# Designing an antibody against a RelE/StbE family toxin

The target is a bacterial addiction module toxin of the RelE/StbE family: MHVKWTSKARRDLYSVDGYISQDNPTAAAETVLKIIAAVESLSQHAEMGRPGRVPDTRELVIPGLPFIVPYRISSSTIVILRVYHTSRKWPDQL

The starting antibody Fv, numbered sequentially along each chain, is: VH: QVQLVQSGAEVKKPGASVKVSCKAFGYTSRLASTHWVRQAPGQGLEWVGWIIPLYGKTNYAQKFQGRVTMTRDTSISTAYMELSRLRSDDTAVYYCARDDFLDMIIDIWGQGTMVTVSS VL: DIQMTQSPSSVSASVGDRVTIACRASESKDYTLNWYQQRPGKAPQLLIYAADTLASGVPSRFSGSGSGTDFTLTINSLQPEDFATYYCQQRNRNLYTFGGGTKLEIK

Predicted starting complex, target first:
Amino acid sequence: MHVKWTSKARRDLYSVDGYISQDNPTAAAETVLKIIAAVESLSQHAEMGRPGRVPDTRELVIPGLPFIVPYRISSSTIVILRVYHTSRKWPDQL
Amino acid sequence: QVQLVQSGAEVKKPGASVKVSCKAFGYTSRLASTHWVRQAPGQGLEWVGWIIPLYGKTNYAQKFQGRVTMTRDTSISTAYMELSRLRSDDTAVYYCARDDFLDMIIDIWGQGTMVTVSS
Amino acid sequence: DIQMTQSPSSVSASVGDRVTIACRASESKDYTLNWYQQRPGKAPQLLIYAADTLASGVPSRFSGSGSGTDFTLTINSLQPEDFATYYCQQRNRNLYTFGGGTKLEIK
């Protein structure tokens, strides 16, 4: 399956990088690359995420990091919707 | 708009090294990567490797492991490729190209740098 | 390591002809397939990405199809500017492989 990042998900990921880089640029790089690697694994295991809080979505919990990645499976494509910190209040729609 | 401008042509002898530069003008994503791709005269495209300039992370094609080093100087938006222990079959045009790492799309290419290896 | 086989290596055609170029990958895991056009003396340009999506500004006479290990590029109604060399590329975020190229020549 093919992974596609929405513009919202891309901005979320850039915000994660920018926020962490203020204090620790090395940790920012490691965090972002770990999120990307975990998301890439969905191409082989599209259903490994848990059922999402939004209908017709799933959520990938990033191992060892406080991040969750809501996504949708559409035909042969995995659509990455957002990148959220686990303590952040989520909007009603993605 | 991103534009990539490469250093000029090089002539080298077998056993020498060459270092090609690629300067980016305009905006690039923090996660953009720079690819290096070569093309021997009359031949096809051959991927050499990539670097993410922000982090300095690299990945090289197996054929070039141990002979290629990719570096960058982020203060001048420039990536470099150095190929050592040159052989005559390293004669090629060397392109740099920009990749949006998340979209996996290479849509901006440098003009190419001819490297000639002759005895 | 992924290997790409591209066929034919060259084709002669006339303006107005329909041409189909094939690309075969040695494996089909987490890879996507792109097509590039290279005019003589120029750097390559992205033509199609994700197997079937036209890059910005690419005419609709170009189309891509395929999945898994077998992919095709089709050019309907060739124009004079279409005589170039075409490369497929299979990639993920780490690894990249170009096909051997198909030279499209005027008949």

All structures and binding effects here are model predictions, and experiments might show otherwise.

## The heavy-chain loops and the light-chain edge

What do heavy-chain Leu54Lys, Lys57Asp and Asp100Trp do to the starting design, our initial reference? Leu54 grazes target Asp17, Lys57 has no stable contact, and Asp100 forms a salt bridge with target Arg10.

Result: A predicted loss, with no reliable pose. Removing the charge pair with target Arg10 may contribute.

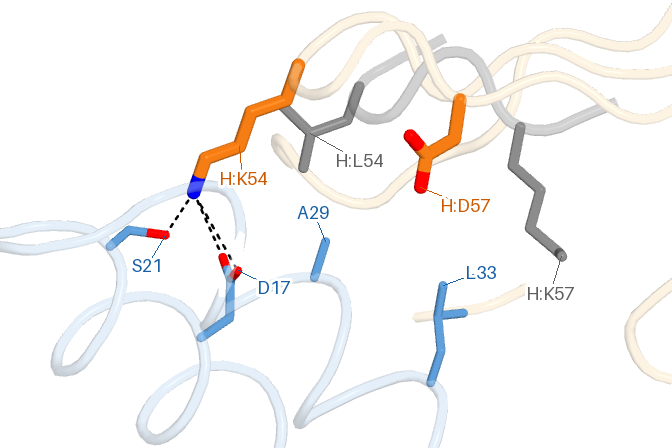
Heavy-chain Leu54Lys and Lys57Asp, old side chains gray and new ones orange, with target Asp17, Ser21, Ala29 and Leu33 in blue. The close-ups each come from a single predicted structure, whose polar contacts are dashed; some don't hold up in repeat predictions, and the text doesn't count them.

What about heavy-chain Ser29Trp and Leu31Ser with light-chain Asp30His? Ser29 brushes target Tyr14, Leu31 rests on target Tyr14 and Val32, and Asp30 hydrogen-bonds to target Gln44.

Result: The candidate ranks worse and cannot be placed confidently. Serine may be too small and polar to replace leucine.

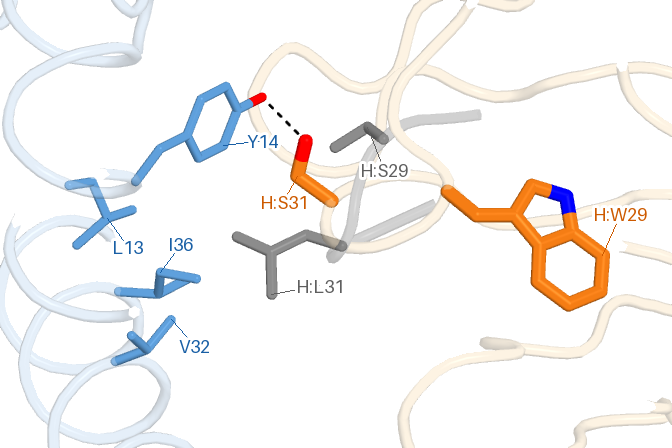
Heavy-chain Leu31Ser and Ser29Trp with target Tyr14 and Val32.

How do heavy-chain Pro53Leu and light-chain Thr32Tyr fare? Pro53 has no lasting target contact, and Thr32 just reaches target His2.

Result: A predicted gain, and this candidate becomes the reference. Tyr32 lies against target His2 and hydrogen-bonds to the backbone of target Val3. Heavy-chain Arg30 and Tyr55 also gain packing, while heavy-chain Leu31 leaves target Val32. Tyrosine's longer reach probably helps, though Leu53, still without a partner, could act indirectly.

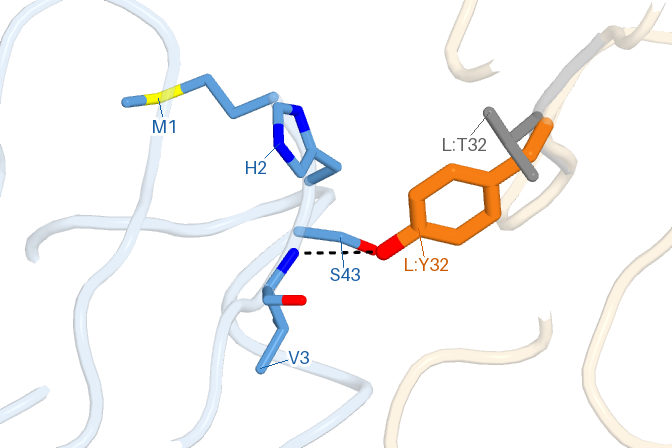
Light-chain Thr32Tyr with target His2 and Val3, the earlier binder overlaid on the new pose.

## Along the target's helices and N-terminal strand

What follows from heavy-chain Ile52Thr, Phe101Tyr and Leu102Ala? Ile52 skims target Leu33, Phe101 meets target Ile36, and Leu102 nestles among target Trp5, Arg10, Leu13 and Ile36.

Result: Predicted binding is weaker, in a different pose. Tyr101 packs more widely and hydrogen-bonds to target Asp17, but Thr52 disengages and Ala102 keeps only target Trp5. Alanine likely underfills this largely nonpolar site.

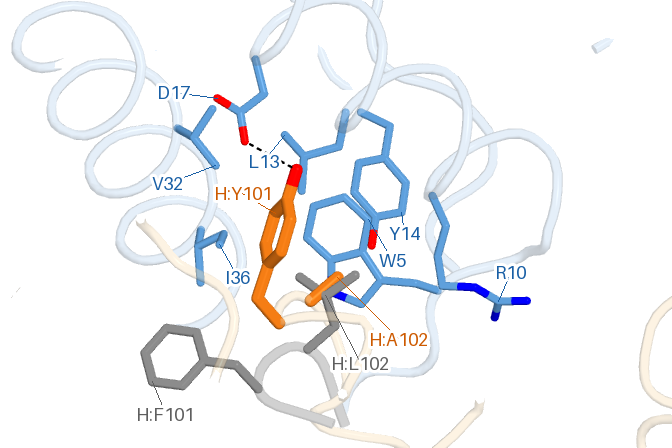
Heavy-chain Leu102Ala and Phe101Tyr with target Trp5, Leu13, Asp17 and Ile36.

How does heavy-chain Tyr55Ile do with light-chain Tyr32Arg and Arg93Tyr? Tyr55 hydrogen-bonds to target Asp17 and covers target Ala29, Val32 and Leu33. Tyr32 holds target His2 and Val3, and Arg93 pairs with target Glu40.

Result: It comes out far behind in the prediction. Ile55 makes only glancing contact, Arg32 keeps the backbone bond without the packing, and Tyr93 keeps the packing without the salt bridge. Any of these losses could matter.

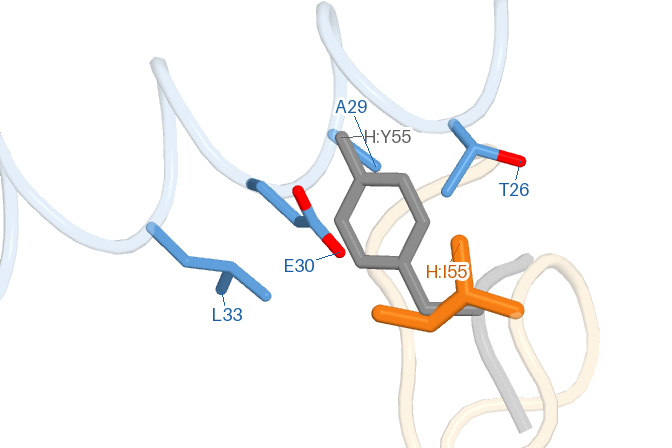
Heavy-chain Tyr55Ile with target Thr26, Ala29 and Leu33, the earlier binder overlaid on the new pose.

What happens with heavy-chain Met104Lys plus light-chain Tyr32Asn and Ala50Gln? Met104 leans on target Glu40, Tyr32 engages target His2 and Val3, and Ala50 grazes target His2.

Result: The calculation disfavors it. The pose changes, and none of the new residues holds a steady contact. Asparagine may lack the reach and flat face that suit the target's strand.

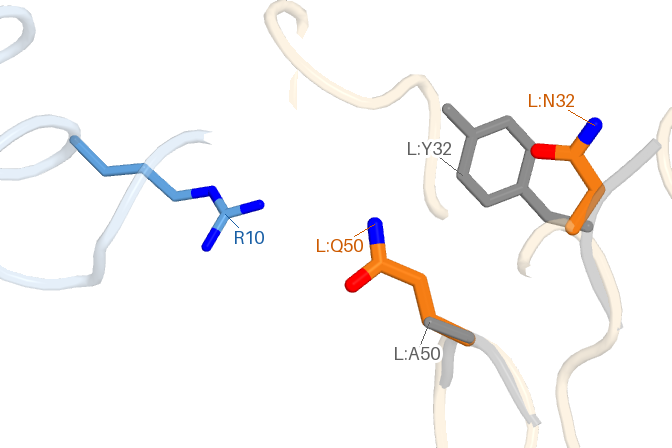
Light-chain Tyr32Asn and Ala50Gln with target Arg10, the earlier binder overlaid on the new pose.

And heavy-chain Phe101Pro with light-chain Lys29Glu and Asp30Ser? Phe101 contacts target Ile36, while Asp30 and, faintly, Lys29 touch target Gln44.

Result: A large predicted loss. Pro101 scarcely reaches target Ile36, Ser30 loses contact, and the shifted pose parts heavy-chain Tyr55 from target Asp17. Proline offers less nonpolar surface and may reshape the loop.

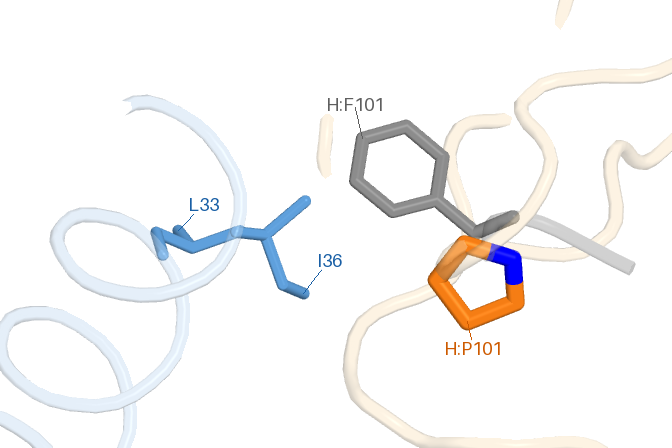
Heavy-chain Phe101Pro with target Leu33 and Ile36.

## Around target Arg10 and Asp17

What do heavy-chain Arg30Val, Tyr55Leu and Asp103Gln change? Arg30 forms a salt bridge and Tyr55 a hydrogen bond with target Asp17, while Asp103 pairs with target Arg10.

Result: The candidate ranks worse, and its pose shifts. Val30 bonds to target Asp17 through its own backbone, Leu55 retains only target Ala29, and Gln103 rests against target Arg10. These neutral contacts seem not to replace the charge pairs.

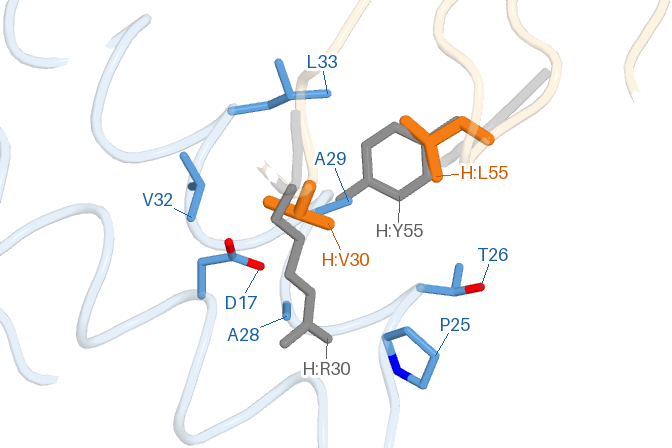
Heavy-chain Tyr55Leu and Arg30Val with target Asp17 and Ala29, the earlier binder overlaid on the new pose.

What about heavy-chain Arg30Gly, Asp100Ser and Asp103Thr? Arg30 pairs with target Asp17, and both aspartates with target Arg10.

Result: Predicted binding is much weaker, and no dependable pose emerges. The likely cost is the loss of complementary charges along this helix.

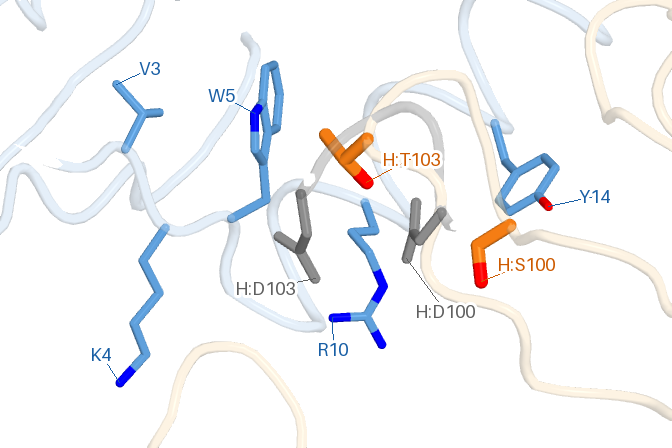
Heavy-chain Asp103Thr and Asp100Ser with target Trp5, Arg10 and Tyr14.

## CDR-H2 and the light-chain rim

How do heavy-chain Leu54Ile and light-chain Tyr31Asn and Asn92Trp fare? The old residues lightly touch target Asp17, Gln44 and Glu40, respectively.

Result: The candidate comes out ahead in the prediction and becomes the reference. The new residues also touch only lightly, which explains little. Nearby adjustments may help: light-chain Asp30 hydrogen-bonds to target Ser43, and the salt bridge to target Glu40 passes from light-chain Arg93 to Arg91.

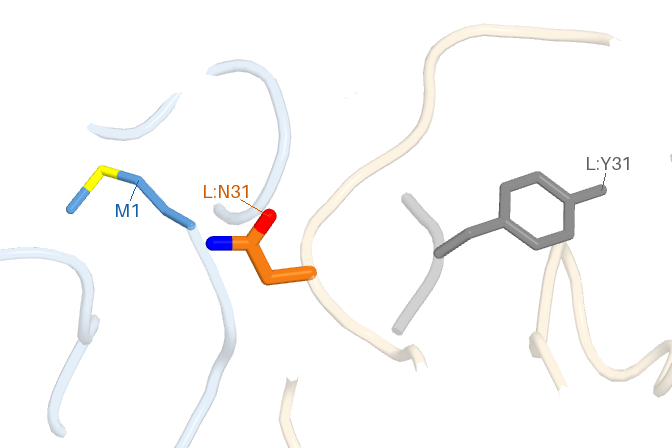
Light-chain Tyr31Asn with target Met1, the earlier binder overlaid on the new pose.

What comes of heavy-chain Tyr55Asp and Met104Tyr? Tyr55 spans target Asp17, Ala29 and Val32, and Met104 meets target Glu40.

Result: The calculation strongly disfavors the pair. In a shifted pose, Tyr104 hydrogen-bonds to target Glu40, while Asp55 touches only target Leu33. A negative charge probably suits neither target Asp17 nor the nonpolar surface beside it.

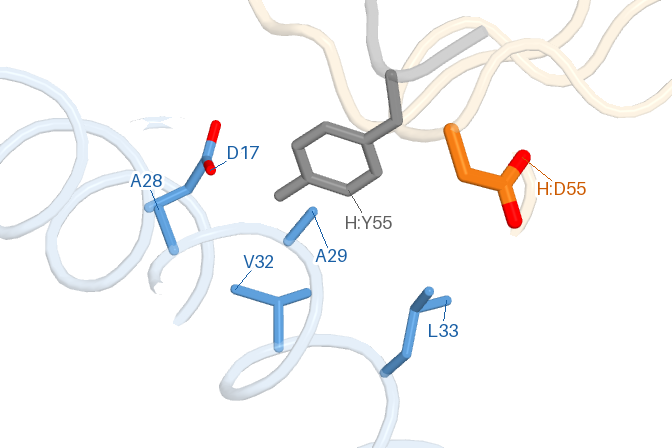
Heavy-chain Tyr55Asp with target Asp17, Ala29, Val32 and Leu33.

And heavy-chain Tyr55His and Asp103Ser with light-chain Asn31Glu? Tyr55 hydrogen-bonds to target Asp17, Asp103 pairs with target Arg10, and Asn31 brushes target Met1.

Result: This ranks far worse, with no trustworthy pose. Histidine's ring may fall short of tyrosine's reach, and serine cannot form a salt bridge.

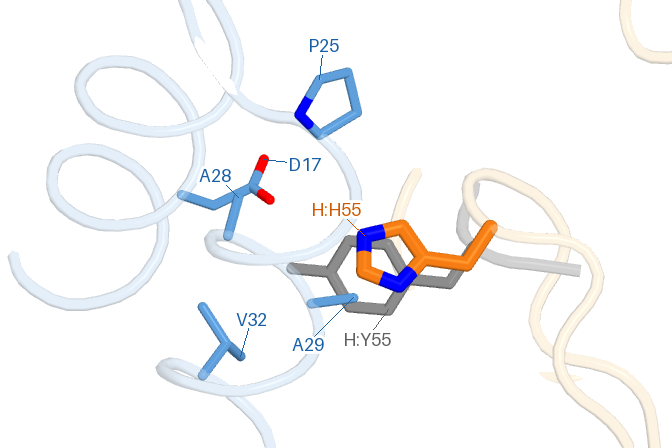
Heavy-chain Tyr55His with target Asp17, Ala29 and Val32, the candidate overlaid on the reference pose.

## The nonpolar center and target Glu40

What do heavy-chain Leu31His and light-chain Asp30Ser and Tyr32Lys do? Leu31 sits against target Tyr14 and Val32, Asp30 hydrogen-bonds to target Ser43, and Tyr32 engages target His2, Val3 and Glu40.

Result: The predicted loss is large and the pose uncertain. Histidine may be too polar for leucine's site, and lysine lacks tyrosine's ring.

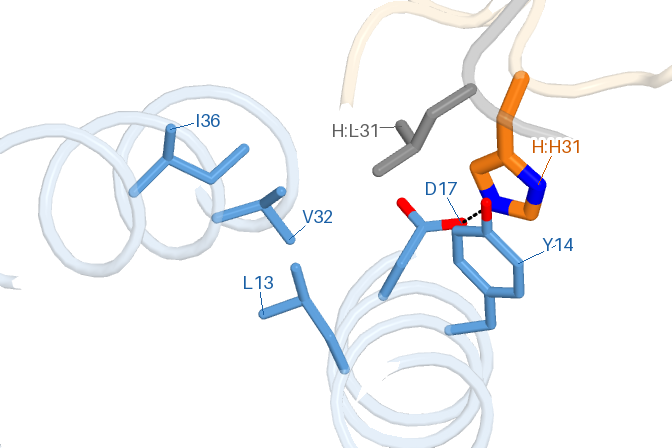
Heavy-chain Leu31His with target Tyr14 and Val32.

How do heavy-chain Arg30Tyr and Leu102Tyr fare with light-chain Asn31His? Arg30 contacts target Tyr14 and Asp17, Leu102 sits by target Trp5 and Leu13, and Asn31 grazes target Met1.

Result: They fall far behind in the prediction, without a reliable pose. Tyrosine may crowd the Leu102 site, and it cannot supply Arg30's charge.

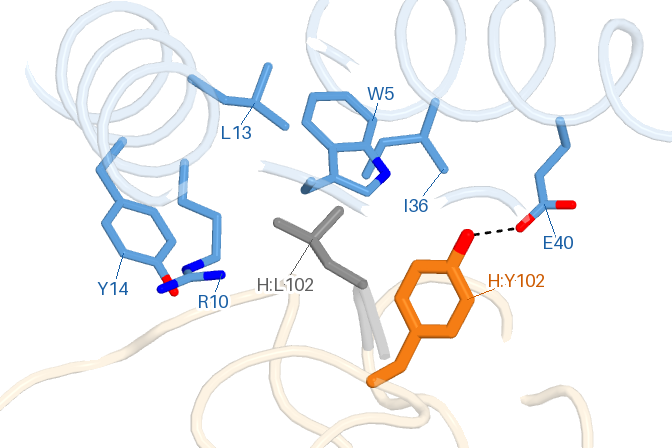
Heavy-chain Leu102Tyr with target Trp5, Arg10, Leu13 and Ile36.

What about heavy-chain Asp99Ser with light-chain Asp52Ser and Arg91Ala? Neither aspartate has a stable target partner, while Arg91 forms a salt bridge with target Glu40.

Result: Predicted binding is stronger, making this the reference. The salt bridge disappears and none of the new residues engages the target, so the contacts do not explain the gain.

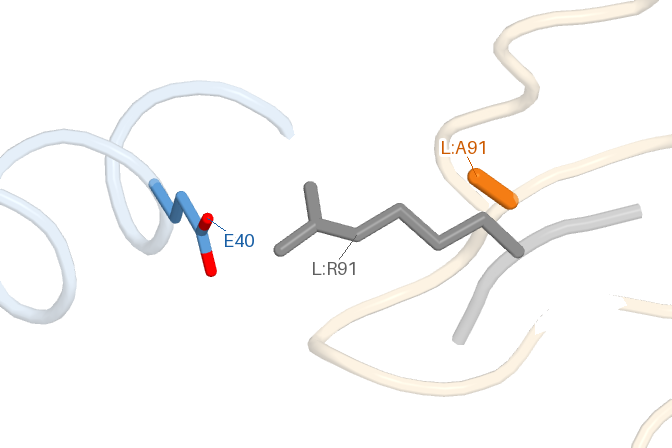
Light-chain Arg91Ala with target Glu40.

## Around target Ala29 and Trp5

What happens with heavy-chain Tyr55Ala plus light-chain Lys29Val and Asp30Thr? Tyr55 covers target Asp17, Ala29 and Val32, Lys29 skims target Gln44, and Asp30 meets target Met1 and Ser43.

Result: The candidate ranks far worse. Ala55 and Thr30 make only faint contact and Val29 none, although light-chain Asn31 gains a bond to the backbone of target His2. Alanine is probably too small for tyrosine's place.

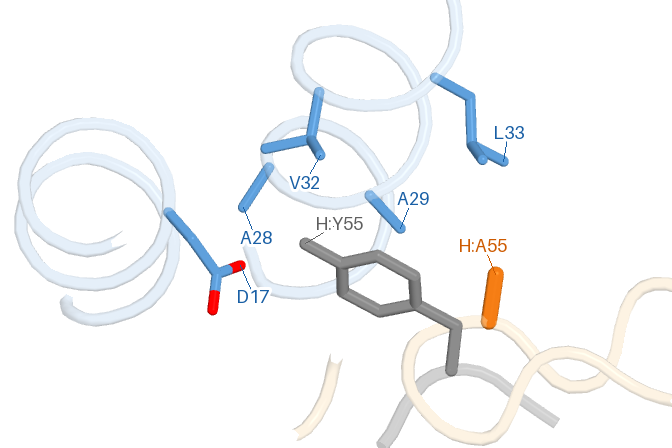
Heavy-chain Tyr55Ala with target Asp17, Ala29 and Val32.

And heavy-chain Tyr55Lys with light-chain Lys29Ile and Tyr32Asp? Tyr55 bonds to target Asp17, Lys29 brushes target Gln44, and Tyr32 lies along target His2 and Val3.

Result: Predicted binding is far weaker. The pose shifts, Lys55 meets target Leu33 instead of pairing with target Asp17, and both new light-chain residues lose touch. Removing both tyrosines is a plausible cause.

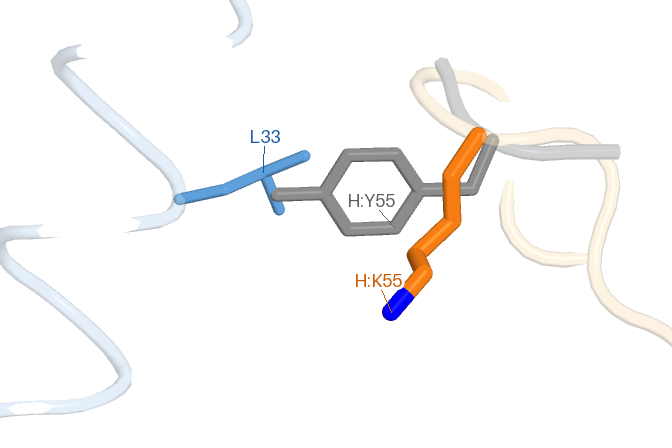
Heavy-chain Tyr55Lys with target Leu33, the earlier binder overlaid on the new pose.

What follows from heavy-chain Leu102Asp and light-chain Arg93Gly? Leu102 contacts target Trp5, Arg10, Leu13 and Ile36, while Arg93 just reaches target Glu40.

Result: A large predicted loss. Asp102 keeps only target Trp5, adding a hydrogen bond to its backbone, and the shifted pose separates heavy-chain Tyr55 from target Asp17. A charge likely fits poorly in this mostly nonpolar site.

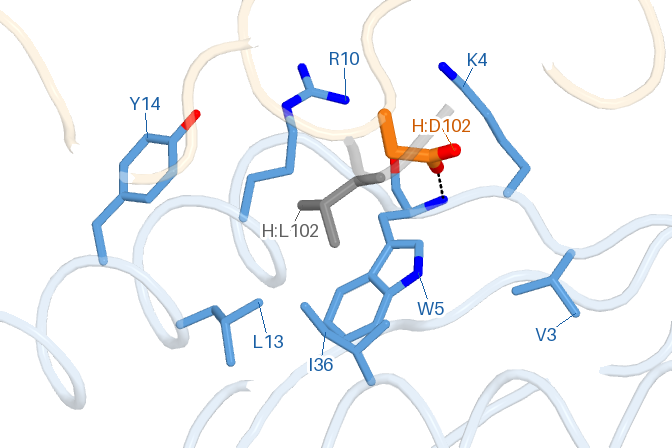
Heavy-chain Leu102Asp with target Trp5, Arg10, Leu13 and Ile36.

## The whole interface

The best design carries heavy-chain Pro53Leu, Leu54Ile and Asp99Ser with light-chain Tyr31Asn, Thr32Tyr, Asp52Ser, Arg91Ala and Asn92Trp. It ranks far better than the start, and its interface is predicted with confidence.

Its sequence is: VH: QVQLVQSGAEVKKPGASVKVSCKAFGYTSRLASTHWVRQAPGQGLEWVGWIILIYGKTNYAQKFQGRVTMTRDTSISTAYMELSRLRSDDTAVYYCARSDFLDMIIDIWGQGTMVTVSS VL: DIQMTQSPSSVSASVGDRVTIACRASESKDNYLNWYQQRPGKAPQLLIYAASTLASGVPSRFSGSGSGTDFTLTINSLQPEDFATYYCQQAWRNLYTFGGGTKLEIK

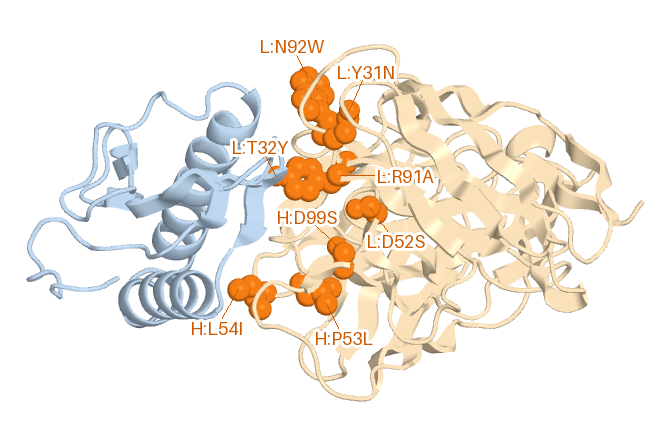
The final complex, with the target pale blue, the binder pale orange and side chains that differ from the start as orange spheres.

Because mutations always come in groups, each position's preference is an inference. At the center, the predictions favor nonpolar side chains: heavy-chain Leu102 among target Trp5, Leu13 and Ile36, heavy-chain Phe101 on target Leu33 and Ile36, and heavy-chain Leu31 on target Tyr14. Beside these they favor matched charges, with heavy-chain Asp100 and Asp103 facing target Arg10 and heavy-chain Arg30 facing target Asp17.

They also favor tyrosines that both pack and hydrogen-bond: heavy-chain Tyr55 across target Asp17, Ala29 and Val32, and light-chain Tyr32 along target His2 and Val3. A salt bridge to target Glu40 appears dispensable. The predictions argue against replacing either tyrosine, neutralizing the partners of target Arg10 and Asp17, or putting a tiny, bulky or acidic side chain at heavy-chain position 102.